The target is DNA-directed RNA polymerase subunit Rpo11 from a Micrarchaeota archaeon.

Target sequence: MRINIISNRAKQMEFSLEGEGHLFAQLLVSKLLEDKDVEVAQYTIDHPLTGLPTFFLKTKSKKPVDALKKAVDSLKRDINSLAKAFK

Starting nanobody, numbered sequentially along the chain: QVQLVESGGGLVQAGGSLRLSCAASGYTSNILGMGWFRQAPGKEREGVAAMLFVNGELLYADSVKGRFTISRDKGKNTVYLQMDSLKPEDTATYYCAAVRLGPSGRFYKHWGQGTQVTVSS

A model of the two together, with the target as the first chain:
Amino acid sequence: MRINIISNRAKQMEFSLEGEGHLFAQLLVSKLLEDKDVEVAQYTIDHPLTGLPTFFLKTKSKKPVDALKKAVDSLKRDINSLAKAFK
Amino acid sequence: QVQLVESGGGLVQAGGSLRLSCAASGYTSNILGMGWFRQAPGKEREGVAAMLFVNGELLYADSVKGRFTISRDKGKNTVYLQMDSLKPEDTATYYCAAVRLGPSGRFYKHWGQGTQVTVSS
């Protein structure tokens, strides 16, 4: 997973993910929305074959990058739990 | 609701090969991974192989590494287990499993009906 920052403002951030598709993007949005400080989290893929998931993130008070780091860490833990479900 | 249908089980001599398939139907859009478990009589069900759809990671039990290969159809809702160099200890009922994300954020595991694999010496 590689994160490409498109814009990073005080309470808004746009970024894209390389190497990830709709399922990962859907999970990341779900994780972002668990944070009460996240006002908006959504993604689009402009082209189904060639487009990258591109996210819009808006926070109430914390820096958007901090909300993103927290969500990514939580998602990594969930992926580890998913792996354990198959043991 | 997710429904899983296994096929491809049977009787094979040691050293032989079998290919299991599992087709998922119903609410499949939030399946996070699919895999295979097995259970021999008197033993607990154990994981054999899995594919995590979220990141493409493949998991194998140590006892089957190098002999079994999990793969996925281009249609994305069918997984296969290629079982090569089969041994009598691979004899078990093989179950397809799928894990999906539920509305509460919990993982829900779904099981197929199982298919019997018998490896004779």

All structures and binding outcomes here are computed predictions, and none has been measured.

## Mutant 1: Gly33Ala

The binder's Gly33, in CDR1, only grazes target Phe86. With Gly33Ala, the modelled interface deteriorates. The added methyl packs against target Leu82 and Phe86, and binder Leu101 picks up target Leu27, but binder Leu52 loses Phe86 and binder Phe107 loses target Ser81. Even a small addition here seems to displace neighbouring contacts.

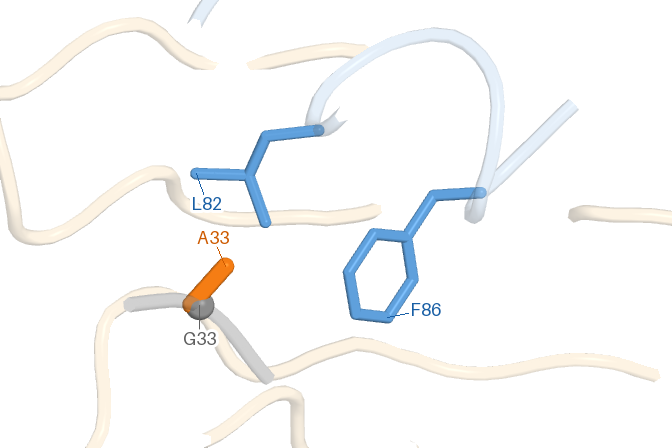
Gly33Ala beside target Leu82 and Phe86, with the old side chain gray, the new one orange and target residues blue. The close-ups each come from a single predicted structure, whose polar contacts are dashed; the description keeps to bonds found in a majority of the models.

## Mutant 2: Ala97Tyr

Ala97Tyr puts a large aromatic ring in CDR3, where alanine makes marginal contact with target Phe86. Predicted affinity decreases sharply. No reliable pose emerges, so there are no new contacts to read, though the rigid ring may simply not fit.

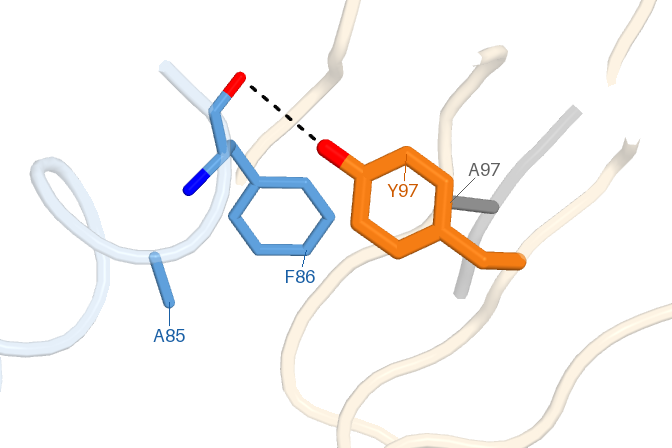
Ala97Tyr with target Ala85 and Phe86.

## Mutant 3: Phe53Leu

In CDR2, Phe53 just brushes target Leu23. Phe53Leu is predicted to be tolerated, with no real gain, and the starting design remains the running best. Leucine makes the same faint contact, suggesting that the ring contributes little to the interface.

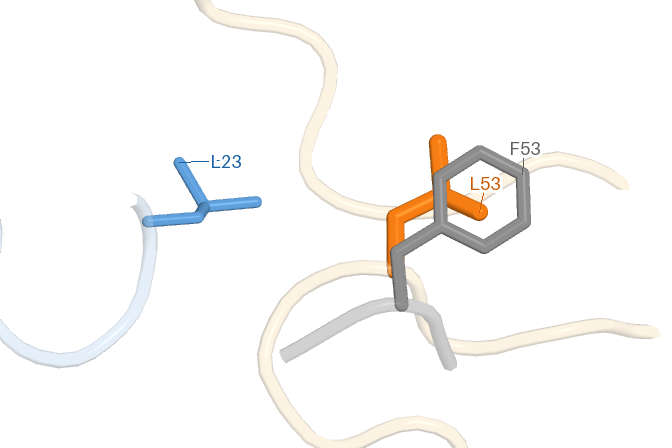
Phe53Leu near target Leu23.

## Mutant 4: Lys109Trp

Lys109 in CDR3 packs against target Ala85 and hydrogen-bonds to its backbone. The Lys109Trp mutant is predicted to bind more weakly.

Tryptophan lies against target Leu82 and Phe86 instead, and the pose shifts. Binder Leu59 gains Phe86, Leu101 gains target Leu27, and the Gly105 backbone hydrogen-bonds to target Lys31. Meanwhile binder Leu32 loses Leu82, and Leu52 loses target Ala83 and Phe86. The new contacts apparently do not repay the lost Ala85 bond and disturbed packing.

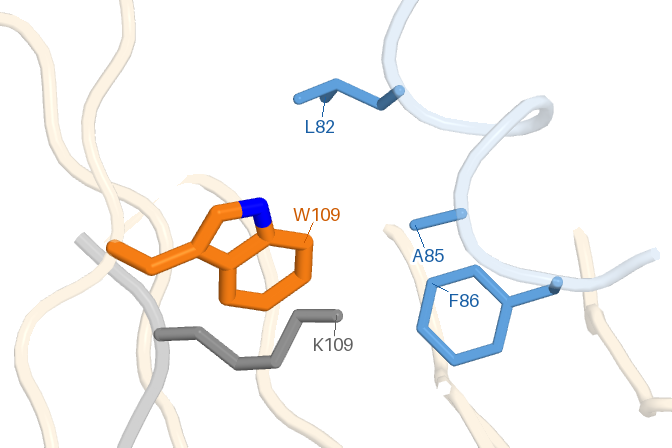
Lys109Trp with target Leu82, Ala85 and Phe86.

## Mutant 5: Leu52Phe

Leu52Phe enlarges a CDR2 side chain that rests on target Leu82, Ala83 and Phe86. The swap is predicted to be severely damaging. The complex cannot be modelled with confidence, perhaps because a flat ring cannot occupy the space that branched leucine fills against this helix.

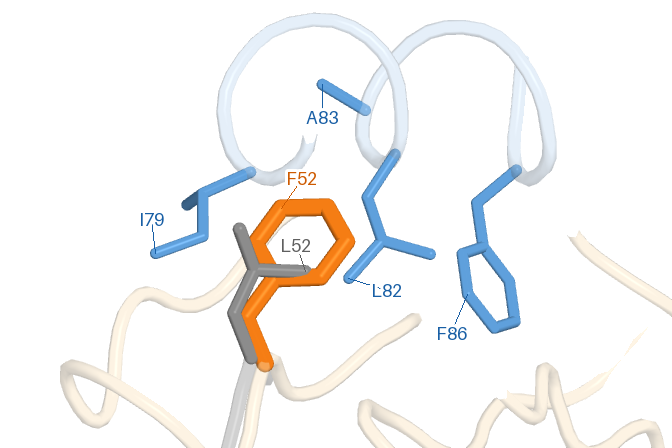
Leu52Phe with target Ile79, Leu82, Ala83 and Phe86.

## Mutant 6: Leu59Tyr

Further along CDR2, Leu59 sits against target Ala83. After Leu59Tyr, the modelled interface deteriorates greatly. Again there is no trustworthy pose, so crowding by the longer aromatic side chain is only a guess at the cause.

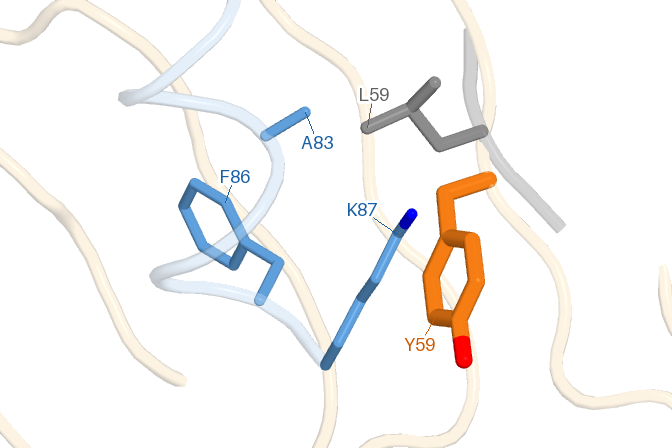
Leu59Tyr with target Ala83, Phe86 and Lys87.

## Mutant 7: Ala97Met

Ala97Met offers a long, flexible side chain where the binder's alanine hardly reaches target Phe86. Predicted affinity is essentially unchanged, and the swap is not kept. Methionine packs against Phe86, but binder Lys109 loses both its hydrogen bond and its packing with target Ala85. Gain and loss plausibly cancel.

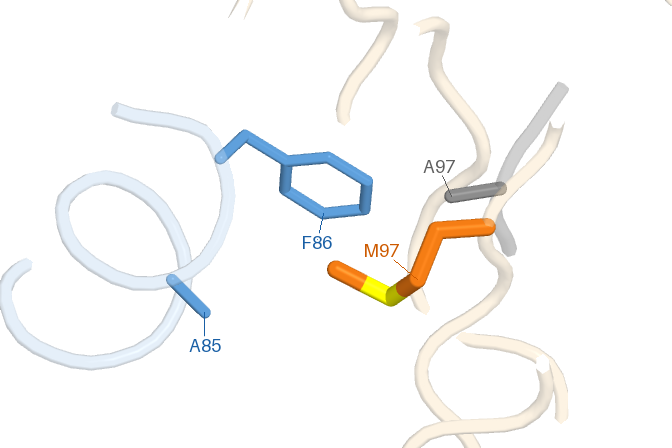
Ala97Met with target Ala85 and Phe86.

## Mutant 8: Leu101Arg

Leu101, in CDR3, makes only glancing contact with target Leu27. Leu101Arg is predicted to bind more tightly and becomes the running best. Arginine forms a salt bridge with target Glu34, although it also comes close to the like charge of target Lys31. A long, charged side chain probably suits this polar edge of the site better than an underused leucine.

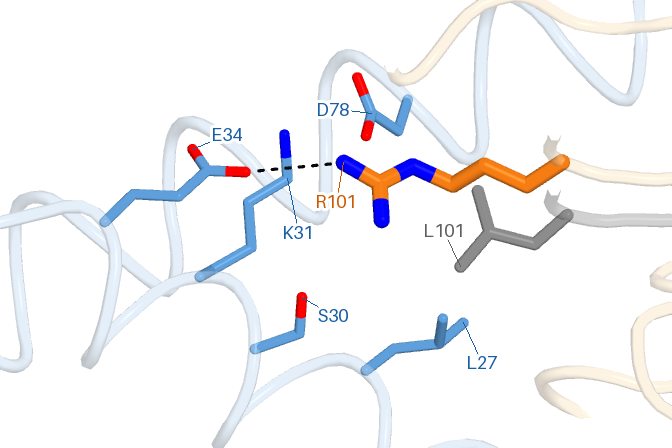
Leu101Arg with target Leu27, Ser30, Lys31, Glu34 and Asp78.

## Mutant 9: Asn55Phe

Asn55Phe makes a polar CDR2 position hydrophobic, where asparagine lightly touches target Glu20 and Ile79. By the score, this mutant is far inferior to the running best. Phenylalanine packs against target Met1, Phe24 and Ile79, and its backbone hydrogen-bonds to Glu20. These added contacts do not explain the decline. One possibility is that asparagine supports a loop shape that phenylalanine strains.

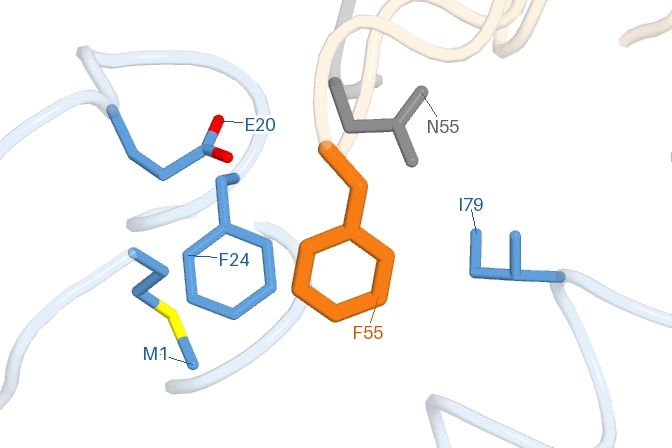
Asn55Phe with target Met1, Glu20, Phe24 and Ile79.

## Mutant 10: Val54Thr

Val54 in CDR2 nestles among target Phe24, Leu27 and Ile79. Val54Thr, which exchanges a methyl for a hydroxyl, is predicted to bind much more weakly. Threonine keeps only the Ile79 contact. Because the shapes are so similar, the likely problem is placing a polar group in a hydrophobic patch.

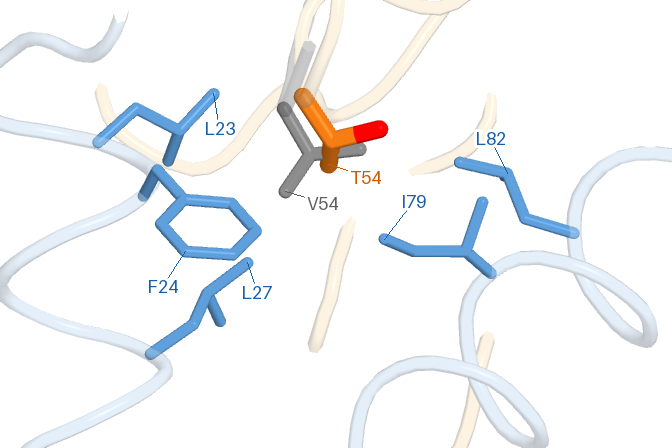
Val54Thr with target Leu23, Phe24, Leu27, Ile79 and Leu82.

## Mutant 11: Phe107Leu

The CDR3 residue Phe107 lies across target Asp78, Ser81 and Leu82. Phe107Leu leaves the modelled interface about as good as before and is not carried forward. Leucine retains Ser81 and Leu82 while giving up Asp78, so the ring's extra reach appears to be worth little.

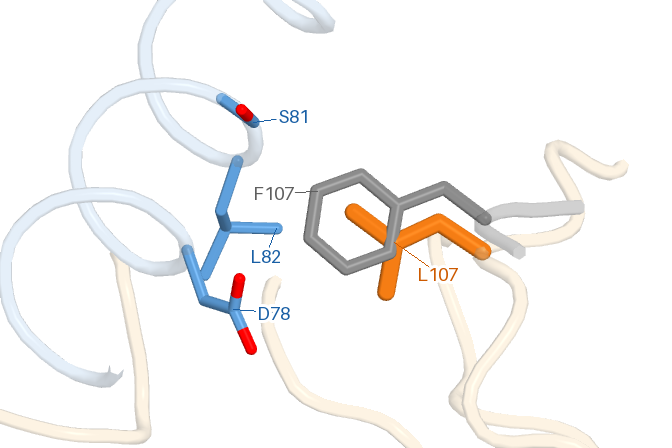
Phe107Leu with target Asp78, Ser81 and Leu82.

## Mutant 12: Ala97Leu

Ala97Leu places a branched side chain where alanine skims target Phe86. The mutant is level with the running best by the score and is set aside. Leucine packs against Phe86, while binder Lys109 loses its hydrogen bond to target Ala85. As with methionine, filling this space seems to trade one interaction for another.

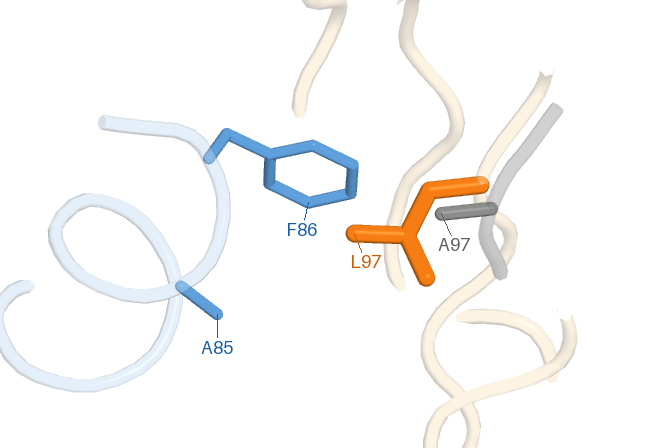
Ala97Leu with target Ala85 and Phe86.

## Mutant 13: Phe107Gln

Phe107Gln substitutes a polar amide for the binder ring that covers target Asp78, Ser81 and Leu82. The modelled interface improves, and this swap joins Leu101Arg in the running best. Glutamine still packs against Leu82 and adds hydrogen bonds to the backbone of Asp78 and Leu82. Since leucine made no difference here, those bonds are a likelier source of the gain than removal of the ring.

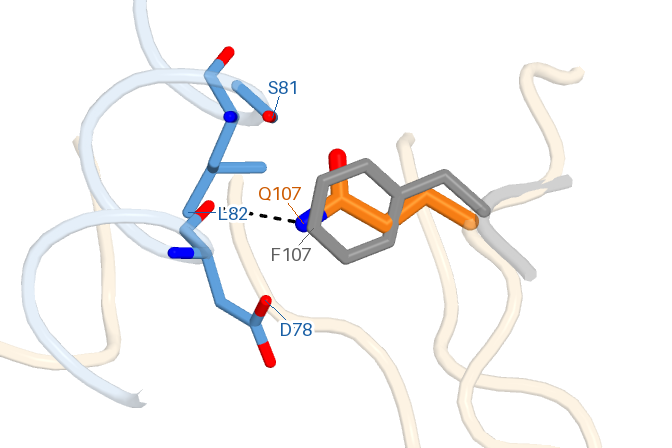
Phe107Gln with target Asp78, Ser81 and Leu82.

## Mutant 14: Gly33Ala

Gly33Ala returns, now alongside Arg101 and Gln107, in a binder whose Gly33 grazes target Leu82 and Phe86. Predicted affinity decreases. Alanine packs against both residues, but binder Leu52 again loses Phe86, and Gln107 loses its bond to the Leu82 backbone. Similar results in both backgrounds suggest that glycine leaves room for its neighbours to sit closely.

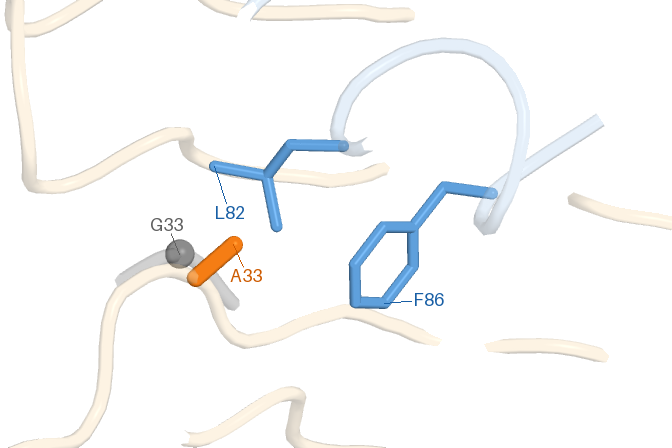
Gly33Ala with target Leu82 and Phe86.

## Mutant 15: Val54Phe

Val54Phe adds hydrophobic bulk where the binder's valine meets target Phe24, Leu27 and Ile79. This is predicted to be highly damaging.

The ring contacts target Leu23, Phe24, Ile79 and Leu82, but not Leu27, which binder Leu32 picks up. Binder Arg101 also recovers the salt bridge to target Glu34, which is absent from the current running best's model. The contacts alone do not account for so large a drop, but the patch may be too shallow for a ring.

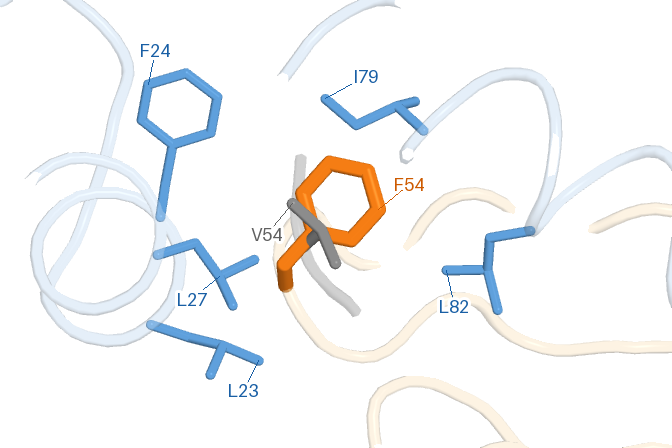
Val54Phe with target Leu23, Phe24, Leu27, Ile79 and Leu82.

## Mutant 16: Phe53Trp

Phe53Trp enlarges the CDR2 ring that brushes target Leu23. The result is inferior by the score. Tryptophan touches Leu23 just as faintly, so the contacts offer no explanation. Given that leucine is tolerated, the extra bulk may hinder the loop itself.

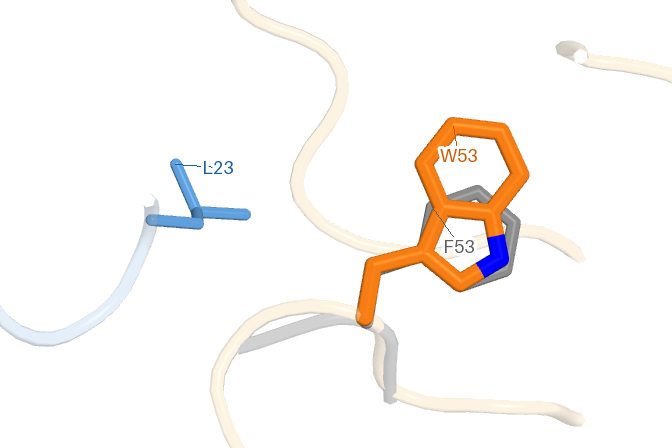
Phe53Trp near target Leu23.

## Mutant 17: Leu59Ile

Leu59Ile moves the branch point of the binder side chain that rests on target Ala83. Predicted affinity holds steady, and the running best keeps leucine. Isoleucine retains Ala83 and also reaches target Lys87, without evident benefit. The position seems to accept aliphatic residues of this size far more readily than tyrosine.

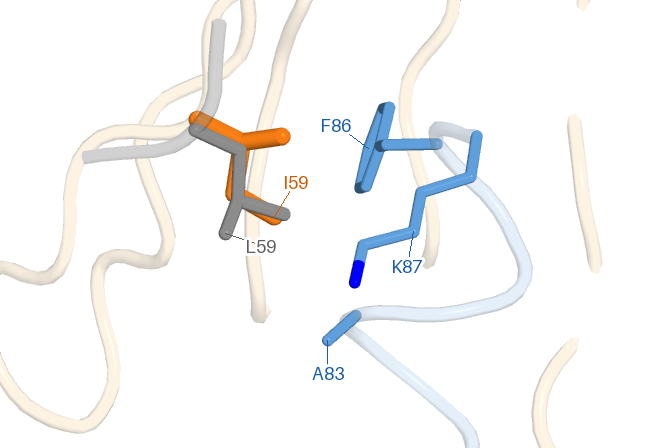
Leu59Ile with target Ala83, Phe86 and Lys87.

## Mutant 18: Val54His

Val54His introduces a polar ring where the binder's valine packs against target Phe24, Leu27 and Ile79. The modelled interface deteriorates steeply. Histidine contacts target Leu23, Phe24 and Ile79 but misses Leu27, and binder Arg101 regains its salt bridge to target Glu34. Threonine, phenylalanine and histidine all lose Leu27, which suggests that this position needs to be both compact and nonpolar.

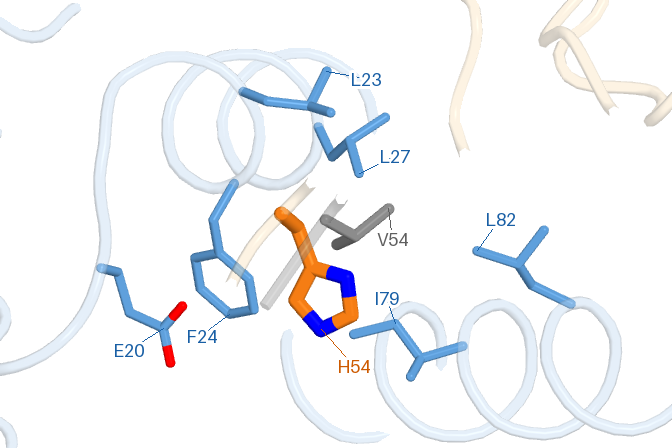
Val54His with target Glu20, Leu23, Phe24, Leu27, Ile79 and Leu82.

## Mutant 19: Lys109Thr

Lys109Thr shortens the CDR3 side chain that lies against target Ala85 and bonds to its backbone. The mutant is predicted to bind far more weakly. Threonine makes no stable contact with the target, and binder Gln107 loses its bond to the target's Leu82 backbone. Lysine's reach probably helps hold this stretch of CDR3 against the helix.

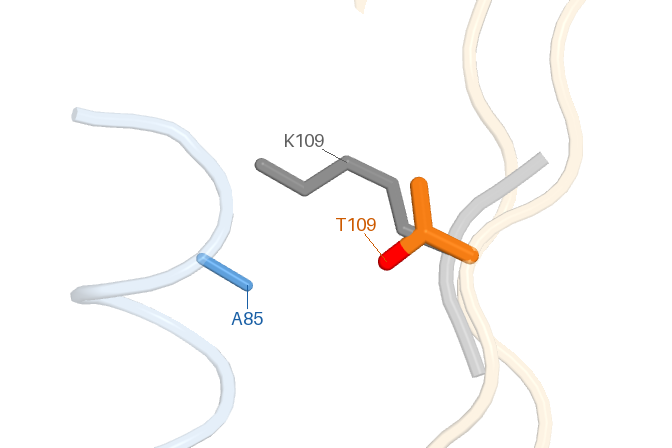
Lys109Thr near target Ala85.

## The overall best design

The best design carries Leu101Arg and Phe107Gln. It is far superior to the start by the score, although its predicted interface is only moderately confident.

Final sequence: QVQLVESGGGLVQAGGSLRLSCAASGYTSNILGMGWFRQAPGKEREGVAAMLFVNGELLYADSVKGRFTISRDKGKNTVYLQMDSLKPEDTATYYCAAVRRGPSGRQYKHWGQGTQVTVSS

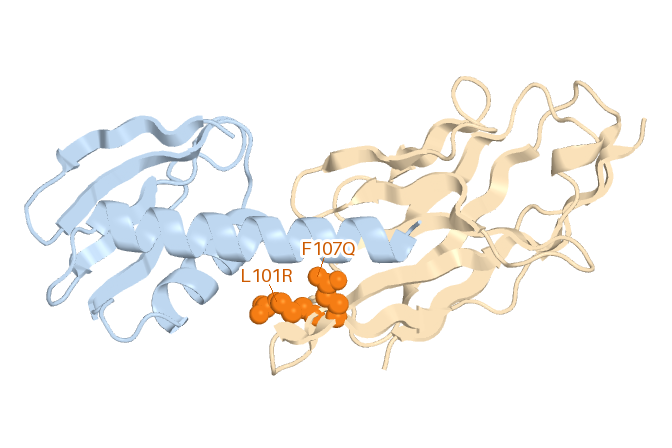
The final complex, with the target pale blue, the binder pale orange and the side chains that differ from the start as orange spheres.

## What this target wants from a binder

The predictions favor closely fitted hydrophobic residues against the target's helices. Binder Leu52 covers target Leu82, Ala83 and Phe86, while Val54 fits among target Phe24, Leu27 and Ile79. Binder position 59 takes leucine or isoleucine against Ala83. Binder Leu32, Phe37, Ala50 and Val99 complete the packing around Leu82 and Phe86, though none was varied.

In CDR3, the models favor long polar side chains. Binder Gln107 hydrogen-bonds to the target backbone at Asp78 and Leu82, and Lys109 does so at Ala85. Arginine is preferred to leucine at binder position 101. Its salt bridge to target Glu34 comes and goes, however, and in the final model it packs against target Leu27 instead.

The predictions argue against the aromatic swaps tried at binder positions 52, 54, 55, 59, 97 and 109, tryptophan at 53, and threonine at 54 or 109. They also favor leaving Gly33 alone. Added contacts are a poor guide by themselves, since extra packing near target Phe86 repeatedly costs a neighbouring interaction and brings no predicted gain.